# A nanobody against the transcriptional regulator MntR

The target is the transcriptional regulator MntR from Parachlamydiales.

Target sequence: MKKKIHRAVPFIATRNHHLLEVAEDYVEIVQDLITAKGEARVCDIAEYLGVSHVTVIRAVERLKKKGYLTSQQHQPVTLTAEGEKLAAFCKKRHKFLLVYLMALGVPEDIAAIDVEGMEHHISQVTMEAFQKHLEFLQK

Starting nanobody, numbered sequentially along the chain: QLQLVESGGGLVQAGGSMRLSCAASGTSDFLWMGWHRQAPGKQRELVAKIIGSLTIYDDSVKGRFTISRDNTKNTVYLQMNSLKVEDTAVYYCAAKLSDRLGTLYWGQGTQVTVSS

The predicted pose of the binder on its target:
Amino acid sequence: MKKKIHRAVPFIATRNHHLLEVAEDYVEIVQDLITAKGEARVCDIAEYLGVSHVTVIRAVERLKKKGYLTSQQHQPVTLTAEGEKLAAFCKKRHKFLLVYLMALGVPEDIAAIDVEGMEHHISQVTMEAFQKHLEFLQK
Amino acid sequence: QLQLVESGGGLVQAGGSMRLSCAASGTSDFLWMGWHRQAPGKQRELVAKIIGSLTIYDDSVKGRFTISRDNTKNTVYLQMNSLKVEDTAVYYCAAKLSDRLGTLYWGQGTQVTVSS
């Protein structure tokens, strides 16, 4: 007899994945803003992500507790060492997926949207398959 | 600051060849580099771009133009063969960074004039 899957297992995994998804998006945009503008302010983060200032403030506080971000009240947001590591990983993955979709013929603006929707949910096995396929297409 | 420096433009007779170069100053990780052109009275249009080793060409230049990249020098080239009078334009180097802000840089442009 096959064991039944507990209903809570998929929901727990999805909830944990969403928390990591928020961390990944925030560390990446904070790094990009620092590079482009010299600092990452809450208003710039909110504008880029299309969310309210309150939403950004709440997310930053959680990510400070998780050890990814630092900030003082009314000061720009910065990355911890662990935040920098996560940002570098996310940036490499983001660039790869964008290049891959464009190599498949997806227009750049559409690819950017689709990468945002997919990048946090792709397994390592799938990423490796995509890498092999991109290498084949570039021959 | 990142700058794109074009070279190689000028006057050439129809049927001739010309090679454009574009060097990026500094160390930047680009999503793509490429060439656009703007003929008198027309909008700027894509000529060619290179994404990794994947090349994309406008239909009007396929088979005549070749884009290539020297990753060690952060330099992109446009080899233009079998030039036609309608290829006359200001040619602009373009590069897009591998960031989520979509940062795009343009060169100052180099004039290419094809005489009959």

All structures and binding effects described here are computational predictions, not experimental measurements.

## Candidate 1: D99->K and R100->K

Of the starting design and the variant with D99->K and R100->K, the better predicted binder is the starting design. The replacements reverse one charge in CDR3 and exchange the neighboring guanidinium group for an amine. Neither molecule is placed reliably on the target, so contacts cannot explain the difference. The starting design remains the best so far.

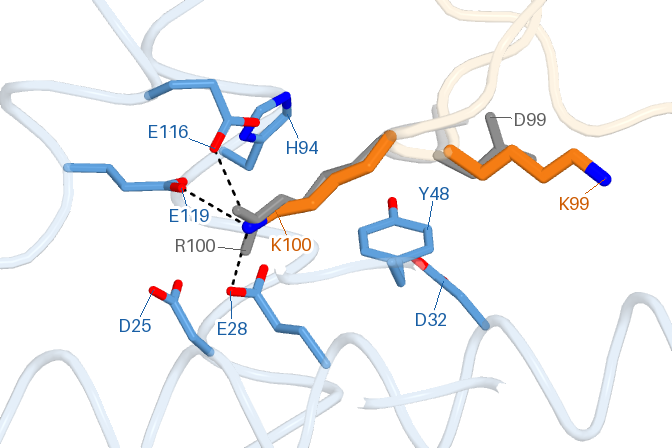
Binder replacements D99->K and R100->K, with old side chains in gray, new ones in orange, and target residues including D25, E28, H94 and E116 in blue. The close-ups each come from a single predicted structure, whose polar contacts are dashed; a bond that most other predictions lack is treated as absent in the text.

## Candidate 2: K49->W and R100->Y

Checked in silico, K49->W with R100->Y looks like a downgrade. Positive side chains in CDR2 and CDR3 give way to large aromatic ones. The binding geometry is uncertain before and after, which leaves the cause open, and both replacements are dropped.

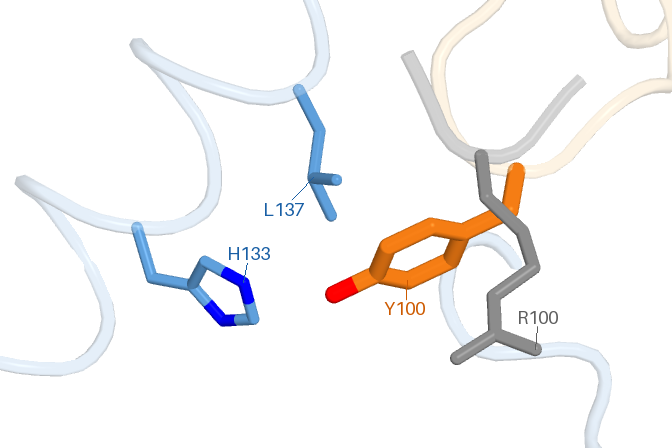
Binder replacement R100->Y with target H133 and L137, the old binder superimposed on the new pose.

## Candidate 3: W32->T and L101->F

Carrying W32->T and L101->F, the binder roughly matches the starting design in predicted binding. CDR1 loses an aromatic side chain and CDR3 gains one, but no dependable arrangement on the target emerges. Neither replacement is kept.

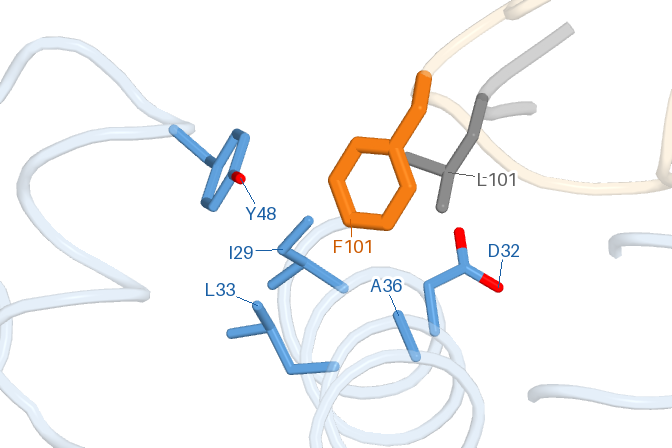
Binder replacement L101->F with target I29, D32, L33, A36 and Y48.

## Candidate 4: I51->L and S53->T

Together, I51->L and S53->T are predicted to make the binder neither tighter nor looser than the starting design. Both are conservative CDR2 changes: one moves a branch point, and the other adds a methyl group beside a hydroxyl. The binder's placement stays unresolved, and the starting design stands.

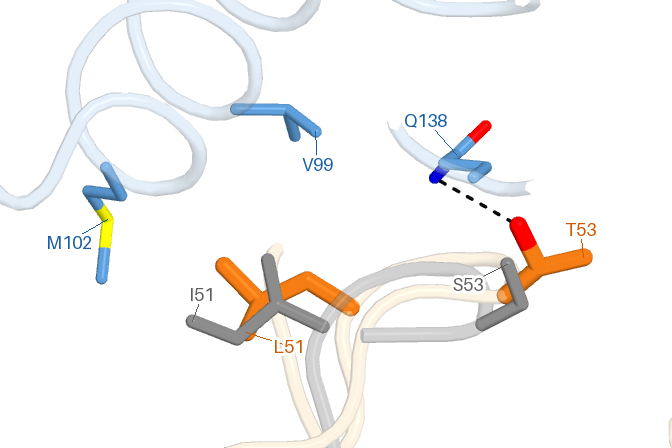
Binder replacements I51->L and S53->T with target V99, M102 and Q138.

## Candidate 5: S98->E and L101->N

With S98->E and L101->N present, the binder's hold on the target is expected to loosen. CDR3 becomes more acidic and less hydrophobic, but there are no trustworthy contacts to connect either change to the loss. Both are discarded.

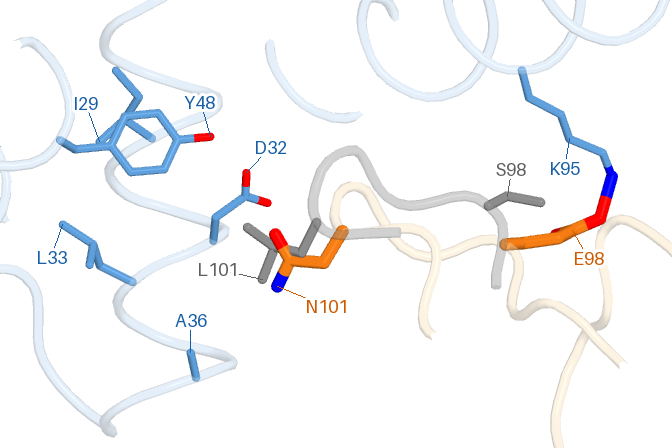
Binder replacements S98->E and L101->N with target I29, D32, L33, Y48 and K95.

## Candidate 6: G52->Y and D99->I

Of the starting design and the variant with G52->Y and D99->I, the better predicted binder is the variant, by a wide margin. A well-defined complex now appears. In CDR2, binder Y52 rests against target V99, while in CDR3, binder I99 nestles among target H94, L98 and A112.

That helical patch is largely nonpolar, so it plausibly suits isoleucine better than aspartate, whose charge is costly to remove from water. This comparison cannot divide the credit between the replacements, however. Both are carried forward in the best design so far.

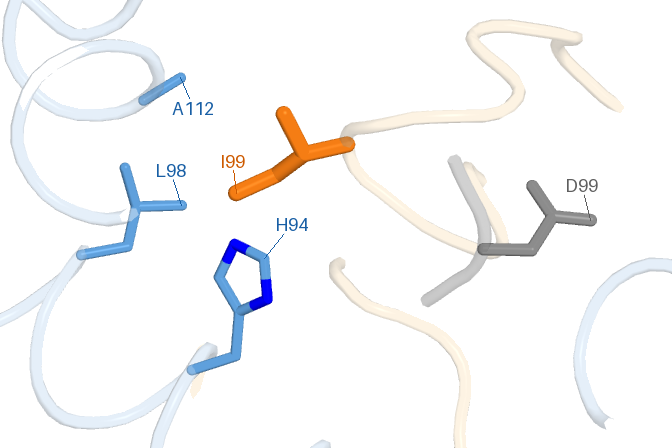
Binder replacement D99->I with target H94, L98 and A112, the old binder superimposed on the new pose.

## Candidate 7: I51->L and L101->K

In silico, I51->L with L101->K looks like a severe downgrade from the best design so far. Beforehand, binder I51 lies against target V99 and M102, and binder L101 against target D32 and Y48. Afterward, the complex is no longer well defined.

Lysine might seem a natural partner for target D32, but a side chain packed beside an aspartate is not necessarily positioned to form a salt bridge. Lost nonpolar packing is a possible cause, although neither replacement is tested alone here. Both are dropped.

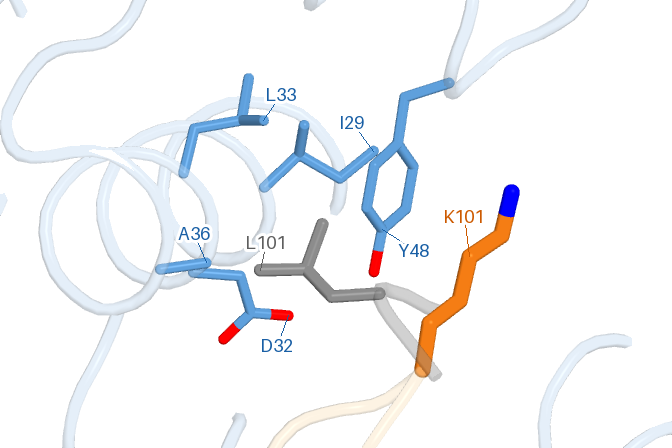
Binder replacement L101->K with target I29, D32, L33, A36 and Y48.

## Candidate 8: K49->Q and I51->Y

Bearing K49->Q and I51->Y, the binder falls far short of the best design so far in predicted binding, and its placement becomes uncertain. Neutral glutamine cannot reproduce the salt bridge from binder K49 to target E108. Tyrosine may also be too bulky where binder I51 meets target V99 and M102. Either could account for the loss, and neither is retained.

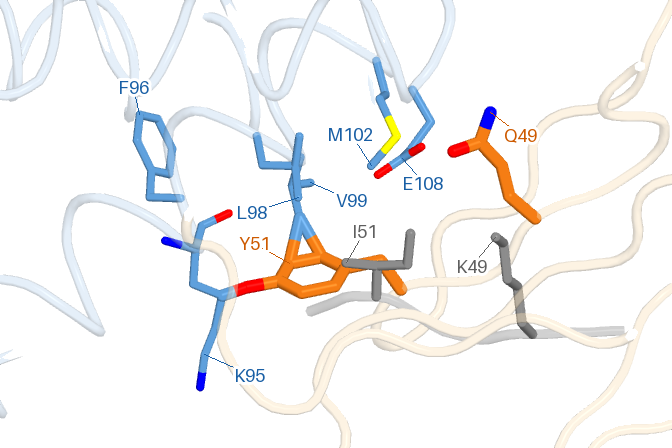
Binder replacements K49->Q and I51->Y with target L98, V99, M102 and E108.

## Candidate 9: S53->T

S53->T is predicted to make the binder tighter than the best design so far. Threonine preserves the hydrogen bond that serine makes to target Q138. Elsewhere, binder R100 loses its salt bridges to target E28 and E119, so the contacts do not explain the gain. The branched side chain may help by restricting the motion of CDR2. T53 joins Y52 and I99 in the best design so far.

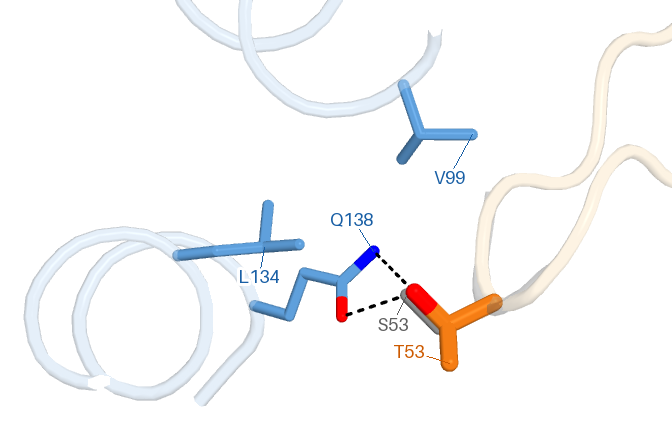
Binder replacement S53->T with target V99, L134 and Q138.

## Candidate 10: I51->L

With I51->L alone, the binder's hold is expected to stay about the same. Leucine keeps the contact with target M102 but gives up target V99. Meanwhile, binder W32 gains a hydrogen bond to target E108, binder I99 reaches target L98, and binder R100 pairs with target E119.

These changes may offset one another, and I51 stays. The tolerance for leucine points to L101->K as the likelier cause of the loss in candidate 7, although that candidate lacks T53.

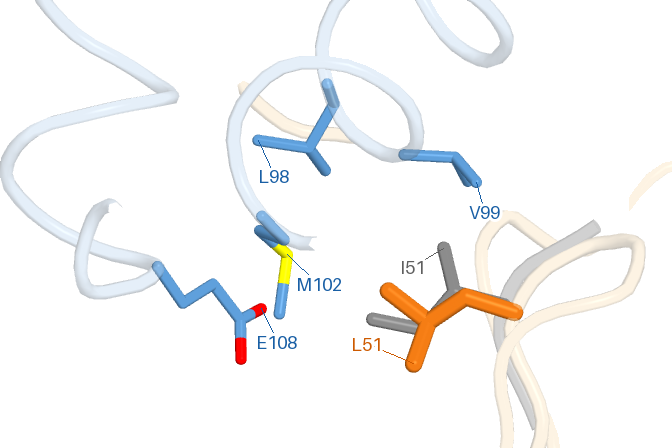
Binder replacement I51->L with target L98, V99, M102 and E108.

## Candidate 11: L97->Q and S98->R

Between the best design so far and the variant with L97->Q and S98->R, the former is by far the better predicted binder. Its L97 packs against target D32, T35 and A36 and makes a backbone hydrogen bond to target K91, while its S98 hydrogen-bonds to target D32.

The variant has no reliable binding geometry. Glutamine may be too polar for the leucine site, or arginine too long to stand in for serine, despite the acidic partner. Both replacements are set aside.

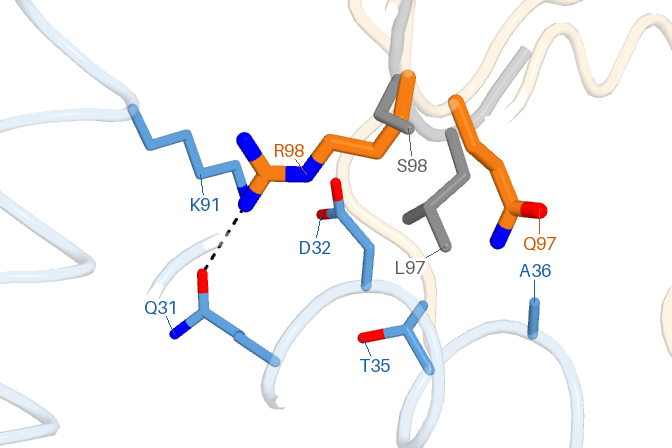
Binder replacements L97->Q and S98->R with target Q31, D32, T35, A36 and K91.

## Candidate 12: F30->D and K49->R

Assessed by computation, F30->D with K49->R appears to be a major downgrade. Before the change, binder F30 in CDR1 makes a backbone hydrogen bond to target K95, and binder K49 pairs with target E108. After it, the binder cannot be placed with confidence.

In principle both interactions could survive, since aspartate keeps the backbone and arginine the charge. Perhaps the phenyl ring supports the shape of CDR1, or the guanidinium group fits poorly. Neither replacement is kept.

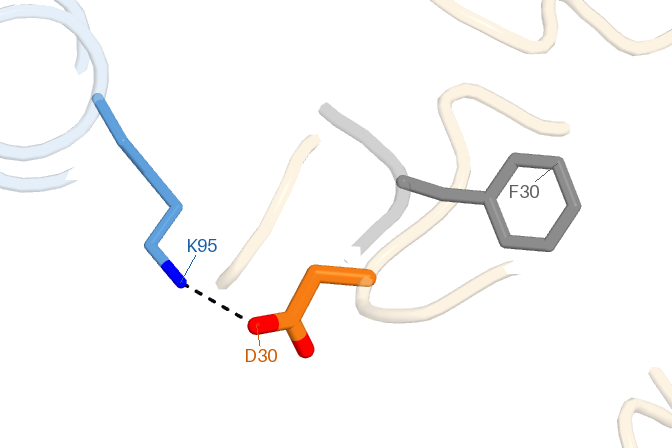
Binder replacement F30->D with target K95.

## Candidate 13: S98->N

The binder carrying S98->N greatly underperforms the best design so far in modelled binding. Serine's hydrogen bond to target D32 disappears, asparagine makes a backbone hydrogen bond to target K91, and the binder shifts. Binder L2 and T27 leave target T35, and binder D29 leaves target K91.

New contacts, from binder W32 and K96 to target E108 and from binder L54 to target A103, apparently do not compensate. This isolated replacement suggests that position 98 needs serine's short reach as well as its polarity. S98 stays.

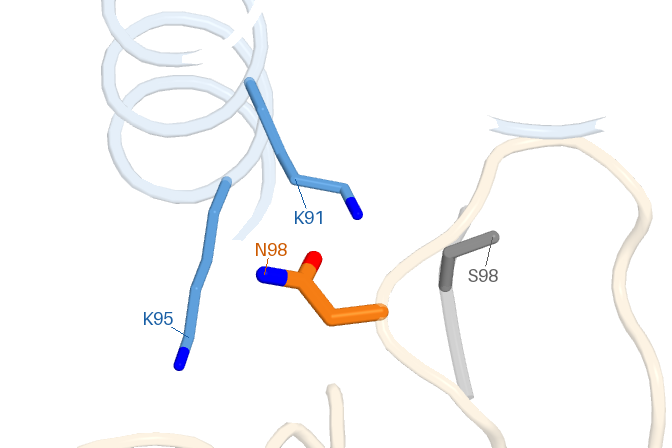
Binder replacement S98->N with target K91 and K95, the old binder superimposed on the new pose.

## Candidate 14: I99->S

I99->S is predicted to make the binder much looser than the best design so far. Binder I99 sits against target H94 and A112, whereas the serine variant has no well-defined placement. A small polar side chain probably leaves this patch unfilled. The result supports an important role for isoleucine in the gain of candidate 6, and I99 is retained.

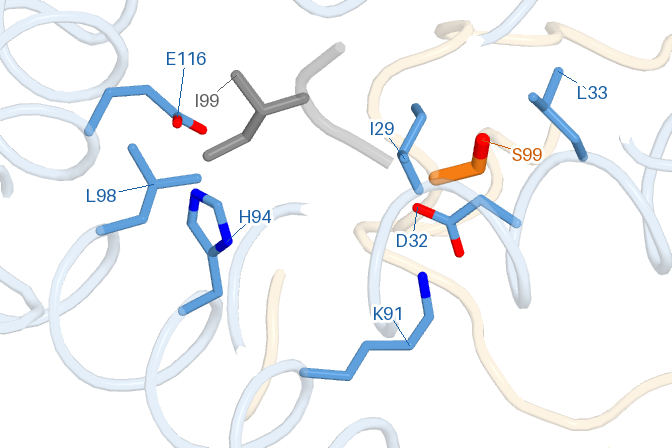
Binder replacement I99->S with target residues including K91, H94, L98 and E116, the variant superimposed on the earlier design's pose.

## Candidate 15: Y52->G and G102->P

With Y52->G and G102->P in place, the binder's hold is expected to tighten. Returning position 52 to glycine trades packing against target F96 and V99 for glancing contact with target K95 and V99. Binder P102 meets target Y48, whereas the glycine it replaces has no persistent partner.

Binder I99 also gains contact with target L98, and binder R100 regains its salt bridge to target E28. Less favorably, target K95 loses its salt bridge with binder D29 and now lies near the like charge of binder R69. Proline may help by adding surface and stiffening CDR3, but its contribution is not isolated. Both replacements are kept.

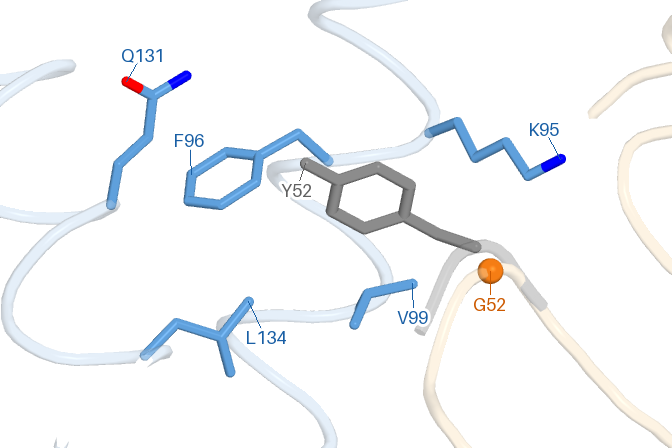
Binder replacement Y52->G with target K95, F96, V99, Q131 and L134.

## The resulting design: S53->T, D99->I and G102->P

Candidate 15 is the best design overall, with a confidently modelled interface and far better predicted binding than the starting design.

Final sequence: QLQLVESGGGLVQAGGSMRLSCAASGTSDFLWMGWHRQAPGKQRELVAKIIGTLTIYDDSVKGRFTISRDNTKNTVYLQMNSLKVEDTAVYYCAAKLSIRLPTLYWGQGTQVTVSS

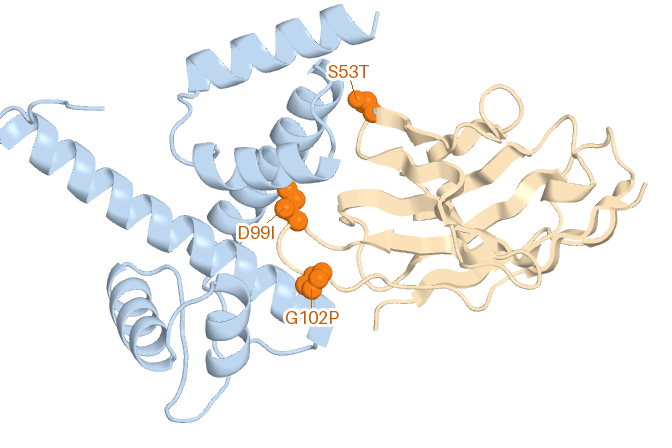
The whole final complex, with the target in pale blue, the binder in pale orange, and side chains that differ from the start as orange spheres.

## What MntR wants from a binder

The predictions favor a CDR3 that lays nonpolar side chains against the target's helices. The clearest evidence is for binder I99, against target H94, L98 and A112. Binder L97 covers target D32, T35 and A36, and binder L101 covers target I29, D32, L33 and Y48. Proline at binder position 102, favored together with glycine at 52, extends the contact with target Y48.

Specific polar partners accompany this packing. The small hydroxyl of binder S98 reaches target D32, and binder R100 faces the acidic target residues D25, E28, E116 and E119, although its individual salt bridges vary among good designs. In CDR2, the predictions favor lysine at 49 for target E108, isoleucine or leucine at 51 for the patch around target M102, and threonine at 53 for target Q138.

They disfavor serine at binder position 99 and asparagine at 98. On the weaker evidence of paired replacements, they also discourage polar or charged side chains at binder positions 97 and 101, long charged ones at 98, tyrosine at 51, aspartate at 30, and replacing K49, even with arginine.